The nanobody covered a largely nonpolar surface on a STAS domain-containing protein from Rhodobacterales. Helical leucine, alanine and phenylalanine side chains made up much of this patch, and neighboring loops added histidines and charged groups.

Target sequence: MTRHVPLHDRLDHRSAPALLEALRAGAGDDLVLDAADVRHLGALPLQILLSAAKTRAASGRSTRLVNASDACLEMLDLFGFTPDTLTRPETWT

Starting binder sequence: QLQLVESGGGLVQAGGSMRLSCAASRNLDIPFMGWHRQAPGKQRELVAKILFGIILYADSVKGRFTISRDNTKNTVYLQMNSLKVEDTAVYYCAAVPLVTDEVYWGQGTQVTVSS

Predicted starting complex, target first:
Amino acid sequence: MTRHVPLHDRLDHRSAPALLEALRAGAGDDLVLDAADVRHLGALPLQILLSAAKTRAASGRSTRLVNASDACLEMLDLFGFTPDTLTRPETWT
Amino acid sequence: QLQLVESGGGLVQAGGSMRLSCAASRNLDIPFMGWHRQAPGKQRELVAKILFGIILYADSVKGRFTISRDNTKNTVYLQMNSLKVEDTAVYYCAAVPLVTDEVYWGQGTQVTVSS
């Protein structure tokens, strides 16, 4: 029903394959992304998170980002997202 | 390291137009290129971005600003129309290359909109 995915502290191009596998392994479930440990967020991991949220929304499922640190929020803001808008594809243009 | 070379800033009257350019010094895969601005006493805010070809604008500039990109030159442009005094800020180019995952910033260019 709901898959809880703890995100790694450094989400970069090297960790992107593991992130992708983790998100594909429960693709039929609602998704909770736990960002408590996140201290760095690169462009490729961000795209993977956006794609996961989009895939779930297309199937009527939800995605949430929880526990984001100030560091994580700063990186999201750089890319133009909040935890809410990141996981709500209907708000993207 | 990657350098971002900004150009195009200056003084313009309200209602006017201005175009900013930002060229990356190396031919790298750069999935994120965008423009931020910081007005005096305010926090830096995103103005417009391209991320993996997806374009986003801040609500305050939608319909007035257009971001575009020449991928063959790793150059991003910001066309600013119908400028308002509230658009007065230092505009910064930002880029995040695929392989480094580091944020690179230009030195900033002043845009001043007079009434």

All structures and effects on binding described here came from a structure prediction model, and none was measured in a laboratory. Residues were numbered sequentially along each chain, not by an antibody scheme.

In the starting design, binder F32, K49 and V96 gathered around target F79, while binder H36, V103 and W105 lay against target L78. From CDR2, L51 and F52 covered the target helix between A43 and Q47. In CDR3, D101 reached the loops carrying target H13 and H40.

Trial 1 made the change I55→T in CDR2, and predicted binding stayed about the same. The isoleucine had only grazed target T93, and the smaller, polar threonine made no lasting contact, so this side chain appeared to contribute little. The starting design remained the running best.

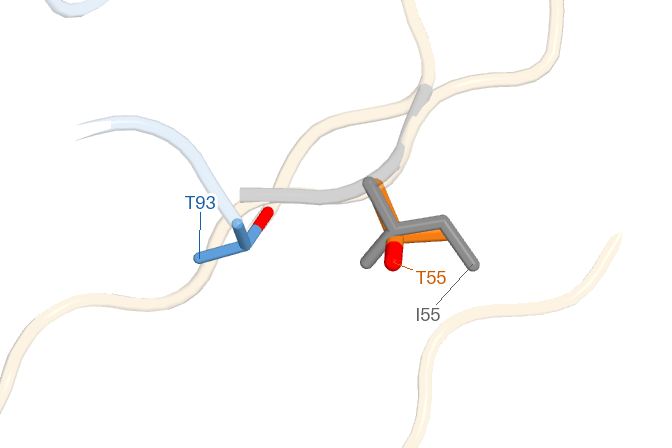
Binder change I55→T is shown with target T93, with the old side chain in gray, the new one in orange and the target in blue. In every panel, a dashed line is a polar contact in that particular model; only those that persist from model to model count as bonds in the text.

Trial 2 combined F32→Y in CDR1 with I55→L and came out behind in the prediction. Binder F32 had rested on target F79, while I55 sat at the fringe of the site. The variant could not be placed on the target with confidence, and this trial alone did not separate the two changes.

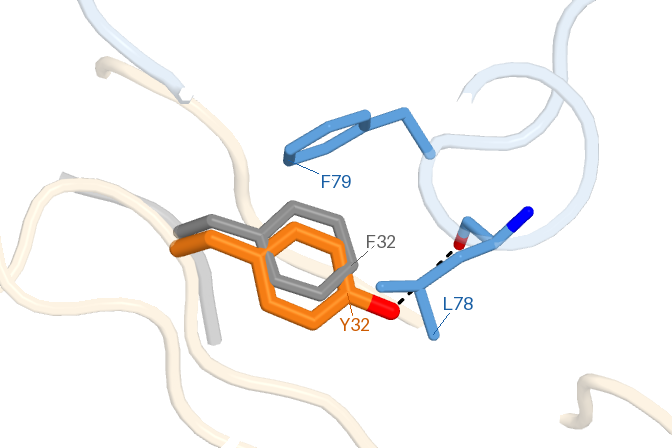
Binder change F32→Y is shown with target L78 and F79.

In trial 3, F32→S was disfavored by the calculation. No reliable bound arrangement emerged. Serine lacks the aromatic ring that had met target F79, so lost nonpolar packing was a plausible cause.

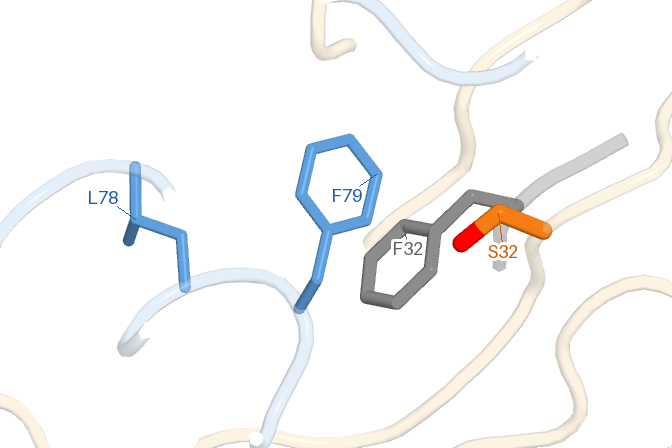
Target L78 and F79 are drawn beside binder change F32→S.

Trial 4 tested F32→Y alone, and predicted binding was weaker. The binder's placement was again uncertain, showing that this change could produce a setback like that of trial 2 without I55→L. Because tyrosine keeps the ring, its added hydroxyl may have been hard to accommodate near target F79 in this design.

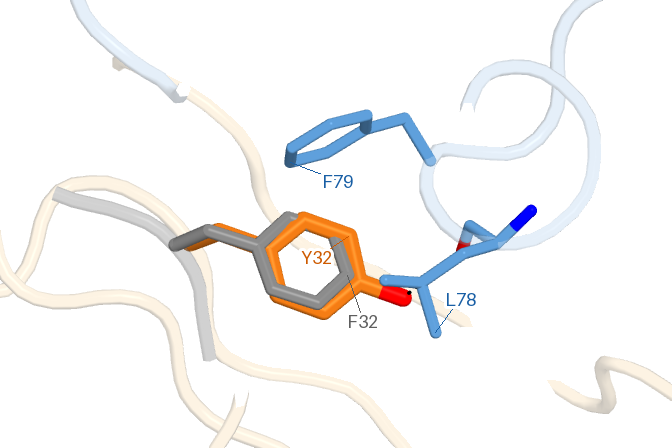
Binder change F32→Y appears with target L78 and F79.

Trial 5 paired P31→L in CDR1 with F52→Q in CDR2, and the calculation disfavored the pair. Binder P31 had touched target A43, and F52 had spread across target A43, L44 and Q47. The variant had no dependable pose. Either altering the proline-containing loop or trading a broad ring for a polar amide could have been responsible.

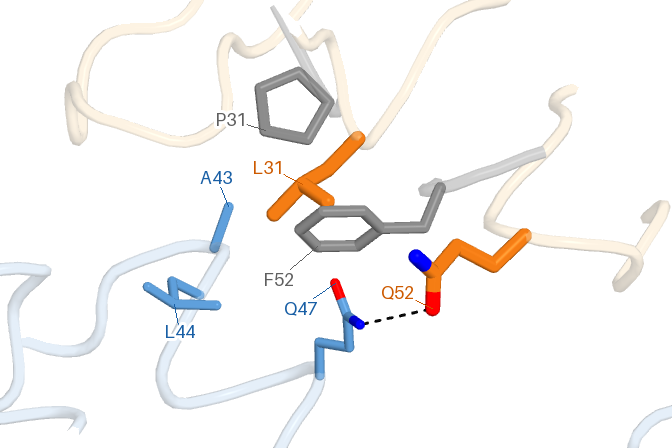
Binder changes F52→Q and P31→L are shown with target A43, L44 and Q47.

Trial 6 introduced I54→L in CDR2, which came out ahead in the prediction. Isoleucine had made no consistent contact, whereas leucine brushed target F81 and W92. Binder L51 also gained packing against target F79, although binder D101 lost a hydrogen bond to the backbone of target A43. Leucine branches farther from the main chain, which may have helped it reach the aromatic side chains, but such light contacts explained the gain only in part. This variant became the running best.

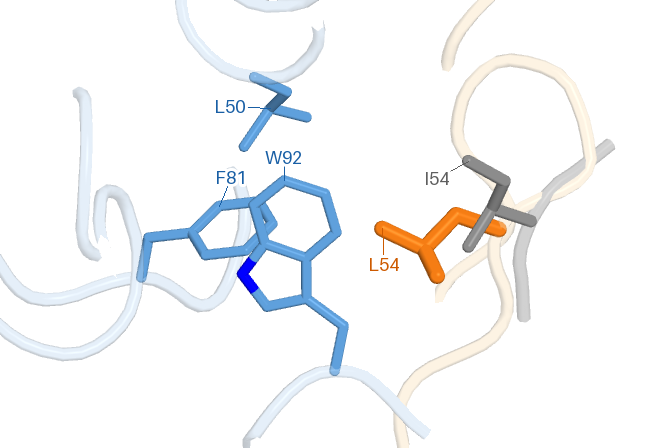
Binder change I54→L is shown with target L50, F81 and W92.

Trial 7 applied F32→Y to the new running best, and predicted binding was weaker. This time the tyrosine could be modelled against target F79, with a hydrogen bond to the backbone of target L78. Binder L51 and D101 also gained contacts with target A43. These contacts did not explain the decline, and they showed that an extra hydrogen bond need not improve a design.

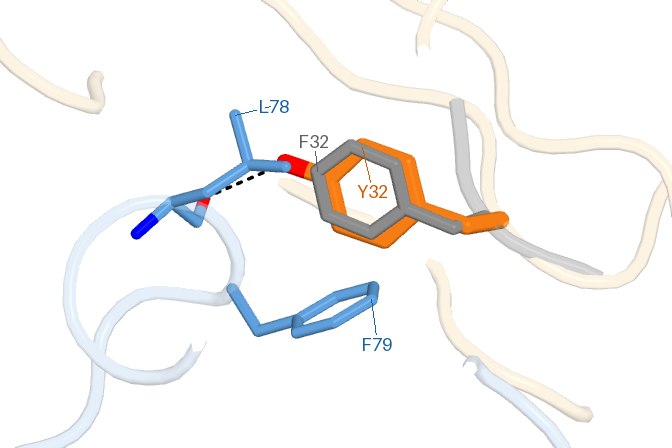
Target L78 and F79 are drawn with binder change F32→Y.

In trial 8, P31→L together with D101→T in CDR3 came out far behind in the prediction. Although close to the like-charged target D12, binder D101 had hydrogen-bonded to both the side chain and backbone of target H13, and through its own backbone to target H40. The variant yielded no trustworthy complex. A neutral, branched threonine might not sustain that network, but its effect was not separated from that of P31→L.

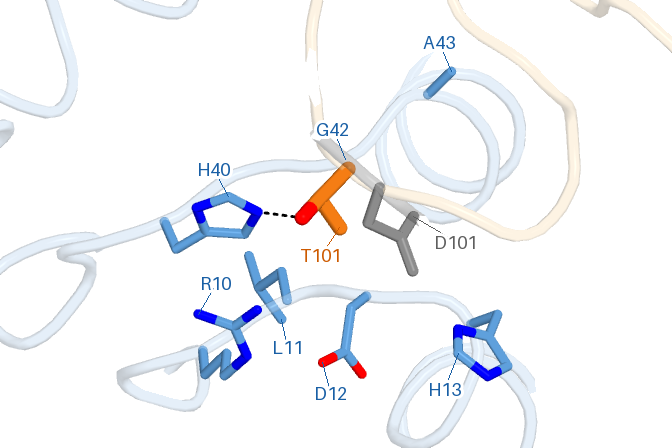
Binder change D101→T is shown with target residues including D12, H13, H40 and G42.

Trial 9 made the single change P31→F, which the calculation strongly disfavored. Proline had sat against target A43, and with phenylalanine the binder could not be positioned reliably. Limited room, or a need for proline's constraint on CDR1, would fit both this result and the two trials containing leucine here.

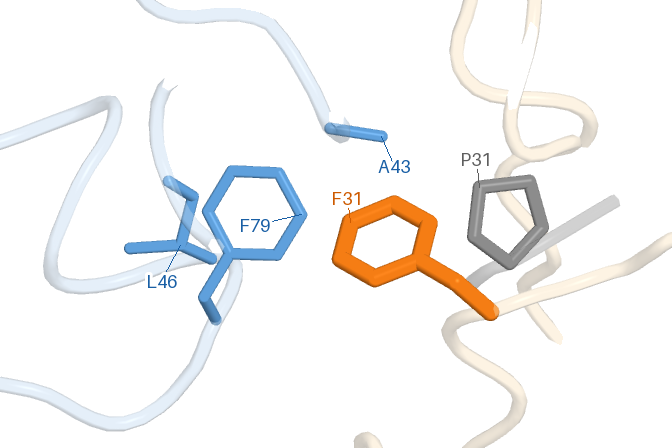
Binder change P31→F appears with target A43, L46 and F79.

Trial 10 combined K49→Y and F52→N in CDR2, and predicted binding was weaker. Tyrosine kept the lysine's contact with target F79 and hydrogen-bonded to its backbone. Asparagine bonded to target Q47 but no longer covered A43 or L44, and binder L51 and V96 both lost contact with target F79. The new polar interactions apparently did not make up for the lost nonpolar packing, though neither change was isolated.

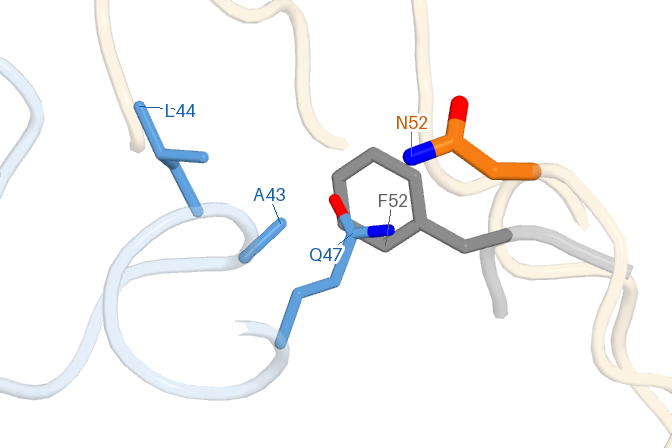
Binder change F52→N is shown with target A43, L44 and Q47.

With V96→E in CDR3, trial 11 gave stronger predicted binding. Valine had leaned on target F79, whereas glutamate lay against target G42 and A43 and hydrogen-bonded to the A43 backbone. The target passes from loop into helix there, and an exposed backbone amide at a helix start is a plausible partner for a carboxylate. Binder K62 also gained a hydrogen bond to the backbone of target T93, while binder P31, L51 and D101 each lost packing. The change was carried forward alongside I54→L.

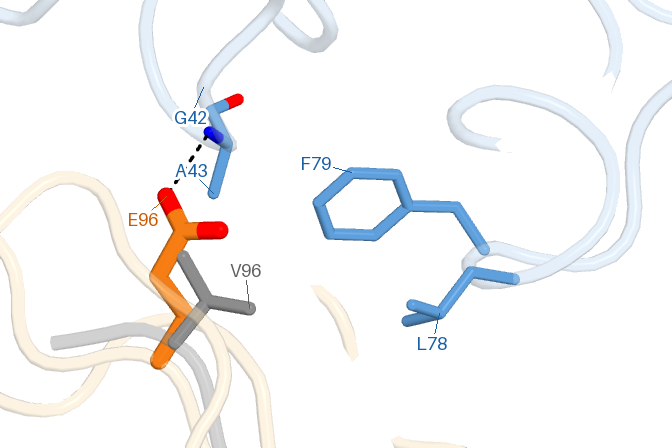
Binder change V96→E is shown with target G42, A43, L78 and F79.

Trial 12 paired E96→V with V99→K, also in CDR3, and came out behind in the prediction. Valine at position 96 returned to target F79, giving up the bond to A43. The lysine's backbone bonded to target H13, which V99 had only skimmed, but binder L98 lost its packing on that histidine. The result agreed with a preference for glutamate at 96 and left the lysine's own effect unresolved.

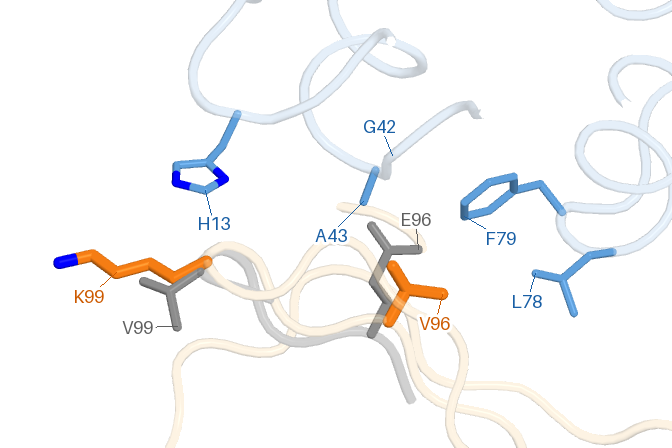
Binder changes E96→V and V99→K appear with target H13, G42, A43, L78 and F79.

In trial 13, L51→S in CDR2 made predicted binding much weaker. The leucine had nestled against target L46, and the serine variant found no convincing placement. A small polar side chain probably could not cover this hydrophobic part of the helix.

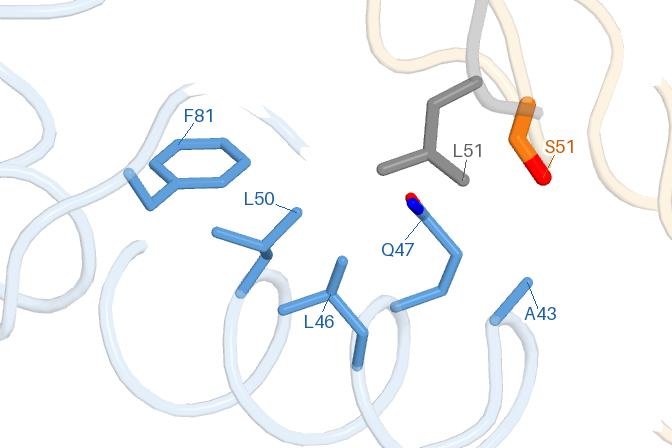
Binder change L51→S is shown with target A43, L46, Q47, L50 and F81.

Trial 14 tested F52→L, which fell far behind the running best in the prediction. Leucine retained contact with target Q47 but lost A43 and L44, as asparagine had. Hydrophobic character alone therefore seemed insufficient, and the breadth of the phenylalanine ring probably mattered for spanning the helix surface.

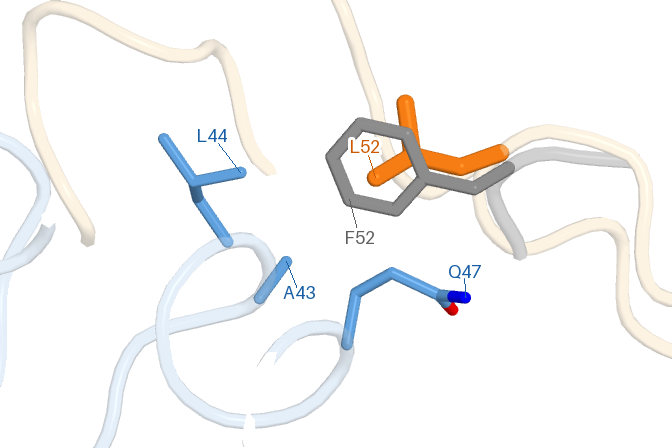
Target A43, L44 and Q47 are drawn with binder change F52→L.

Trial 15 placed F32→Y in the design carrying E96, and it came out about level in the prediction. Phenylalanine had contacted target L78 and F79, while tyrosine kept only F79. Binder H36 exchanged its hydrogen bond to target L78 for packing. The cost of tyrosine thus appeared to depend on the surrounding binder residues, and the change was not retained.

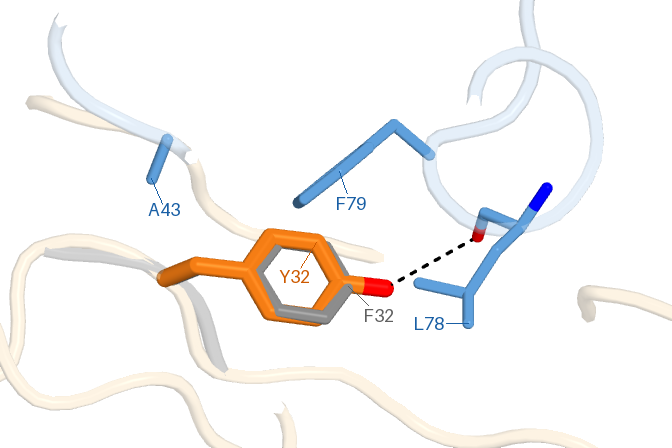
Binder change F32→Y is shown beside target L78 and F79.

Trial 16 combined L56→G in CDR2 with V103→I in CDR3, and the calculation strongly favored the pair. Binder L56 had lain against target F81 and W92, whereas glycine only grazed W92 and T93. Isoleucine kept the valine's contact with target L78 and extended to F79. The binder's framework L46 newly met target G80, while binder F32 and K49 lost packing on target L78 and F79, respectively. The larger side chain at 103 may have filled space, and glycine may have let the framework settle closer, but neither change could be credited alone. Both entered the running best.

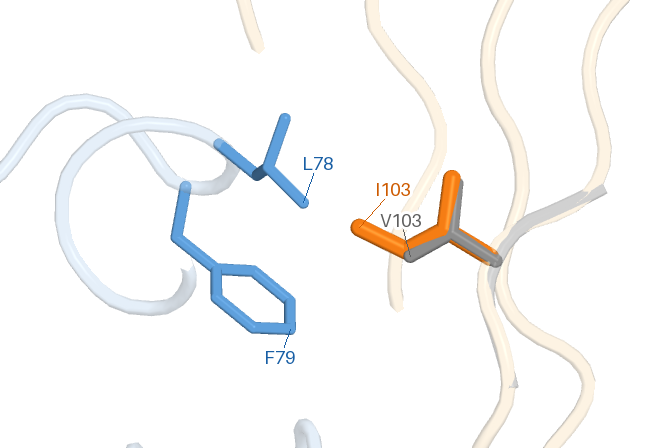
Binder change V103→I is shown with target L78 and F79.

Trial 17 joined F32→Y with E96→V, and predicted binding was much weaker. Tyrosine stayed on target F79, and valine contacted it too, in place of the glutamate's interactions with target G42 and A43. Binder H36 lost its hydrogen bond to target L78, and binder L46 left target G80. Trials 11 and 15 pointed toward loss of the glutamate as a cause, although tyrosine could also have contributed.

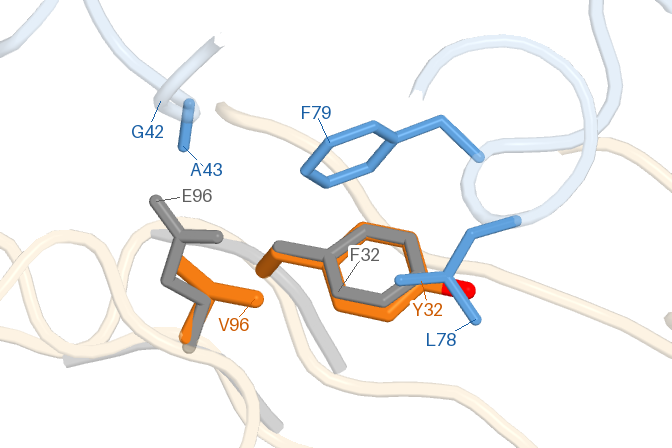
Binder changes E96→V and F32→Y appear with target G42, A43, L78 and F79.

In trial 18, V99→T left predicted binding essentially unchanged. These similarly shaped side chains each made only glancing contact with target H13. Binder L98 lost its packing and backbone hydrogen bond to that histidine without an evident penalty, and the running best was kept.

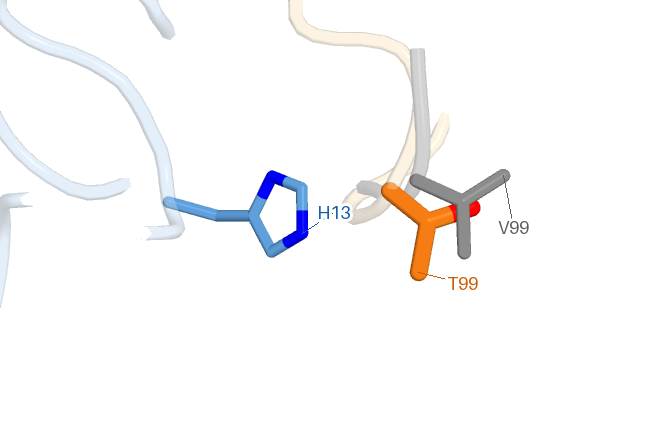
Binder change V99→T is shown with target H13.

The best design overall was that of trial 16. It carried I54→L, L56→G, V96→E and V103→I, had a confidently modelled interface, and came out far ahead of the start in the prediction.

Final binder sequence: QLQLVESGGGLVQAGGSMRLSCAASRNLDIPFMGWHRQAPGKQRELVAKILFGLIGYADSVKGRFTISRDNTKNTVYLQMNSLKVEDTAVYYCAAEPLVTDEIYWGQGTQVTVSS

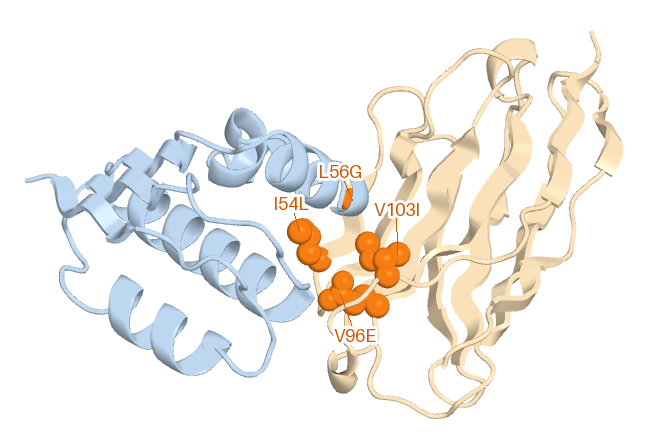
The whole final complex is shown with the target in pale blue, the binder in pale orange and the side chains that differ from the start as orange spheres.

Taken together, the predictions favored close nonpolar coverage of two helical patches. Binder F32, I103 and W105 covered target L78 and F79, with binder H36 and K49 bonding to the backbone there. On the other patch, the calculation preferred leucine at binder position 51 against target L46, and a phenylalanine ring at 52 across target A43, L44 and Q47. Leucine at binder position 54 was favored near target W92, while glycine at 56 and isoleucine at 103 were supported only as a pair. Acidic side chains suited sites with hydrogen-bond partners: binder E96 at the backbone of target A43 and, less certainly because it was never changed alone, binder D101 at target H13.

The predictions argued against serine at binder positions 32 or 51, smaller side chains at 52, a bulky replacement for P31 and a return to valine at 96. Tyrosine at 32 was neutral at best, and threonine at 55 or 99 offered no gain. The favored binder kept its nonpolar side chains fitted to the helices and offered a carboxylate to the backbone where one of them began.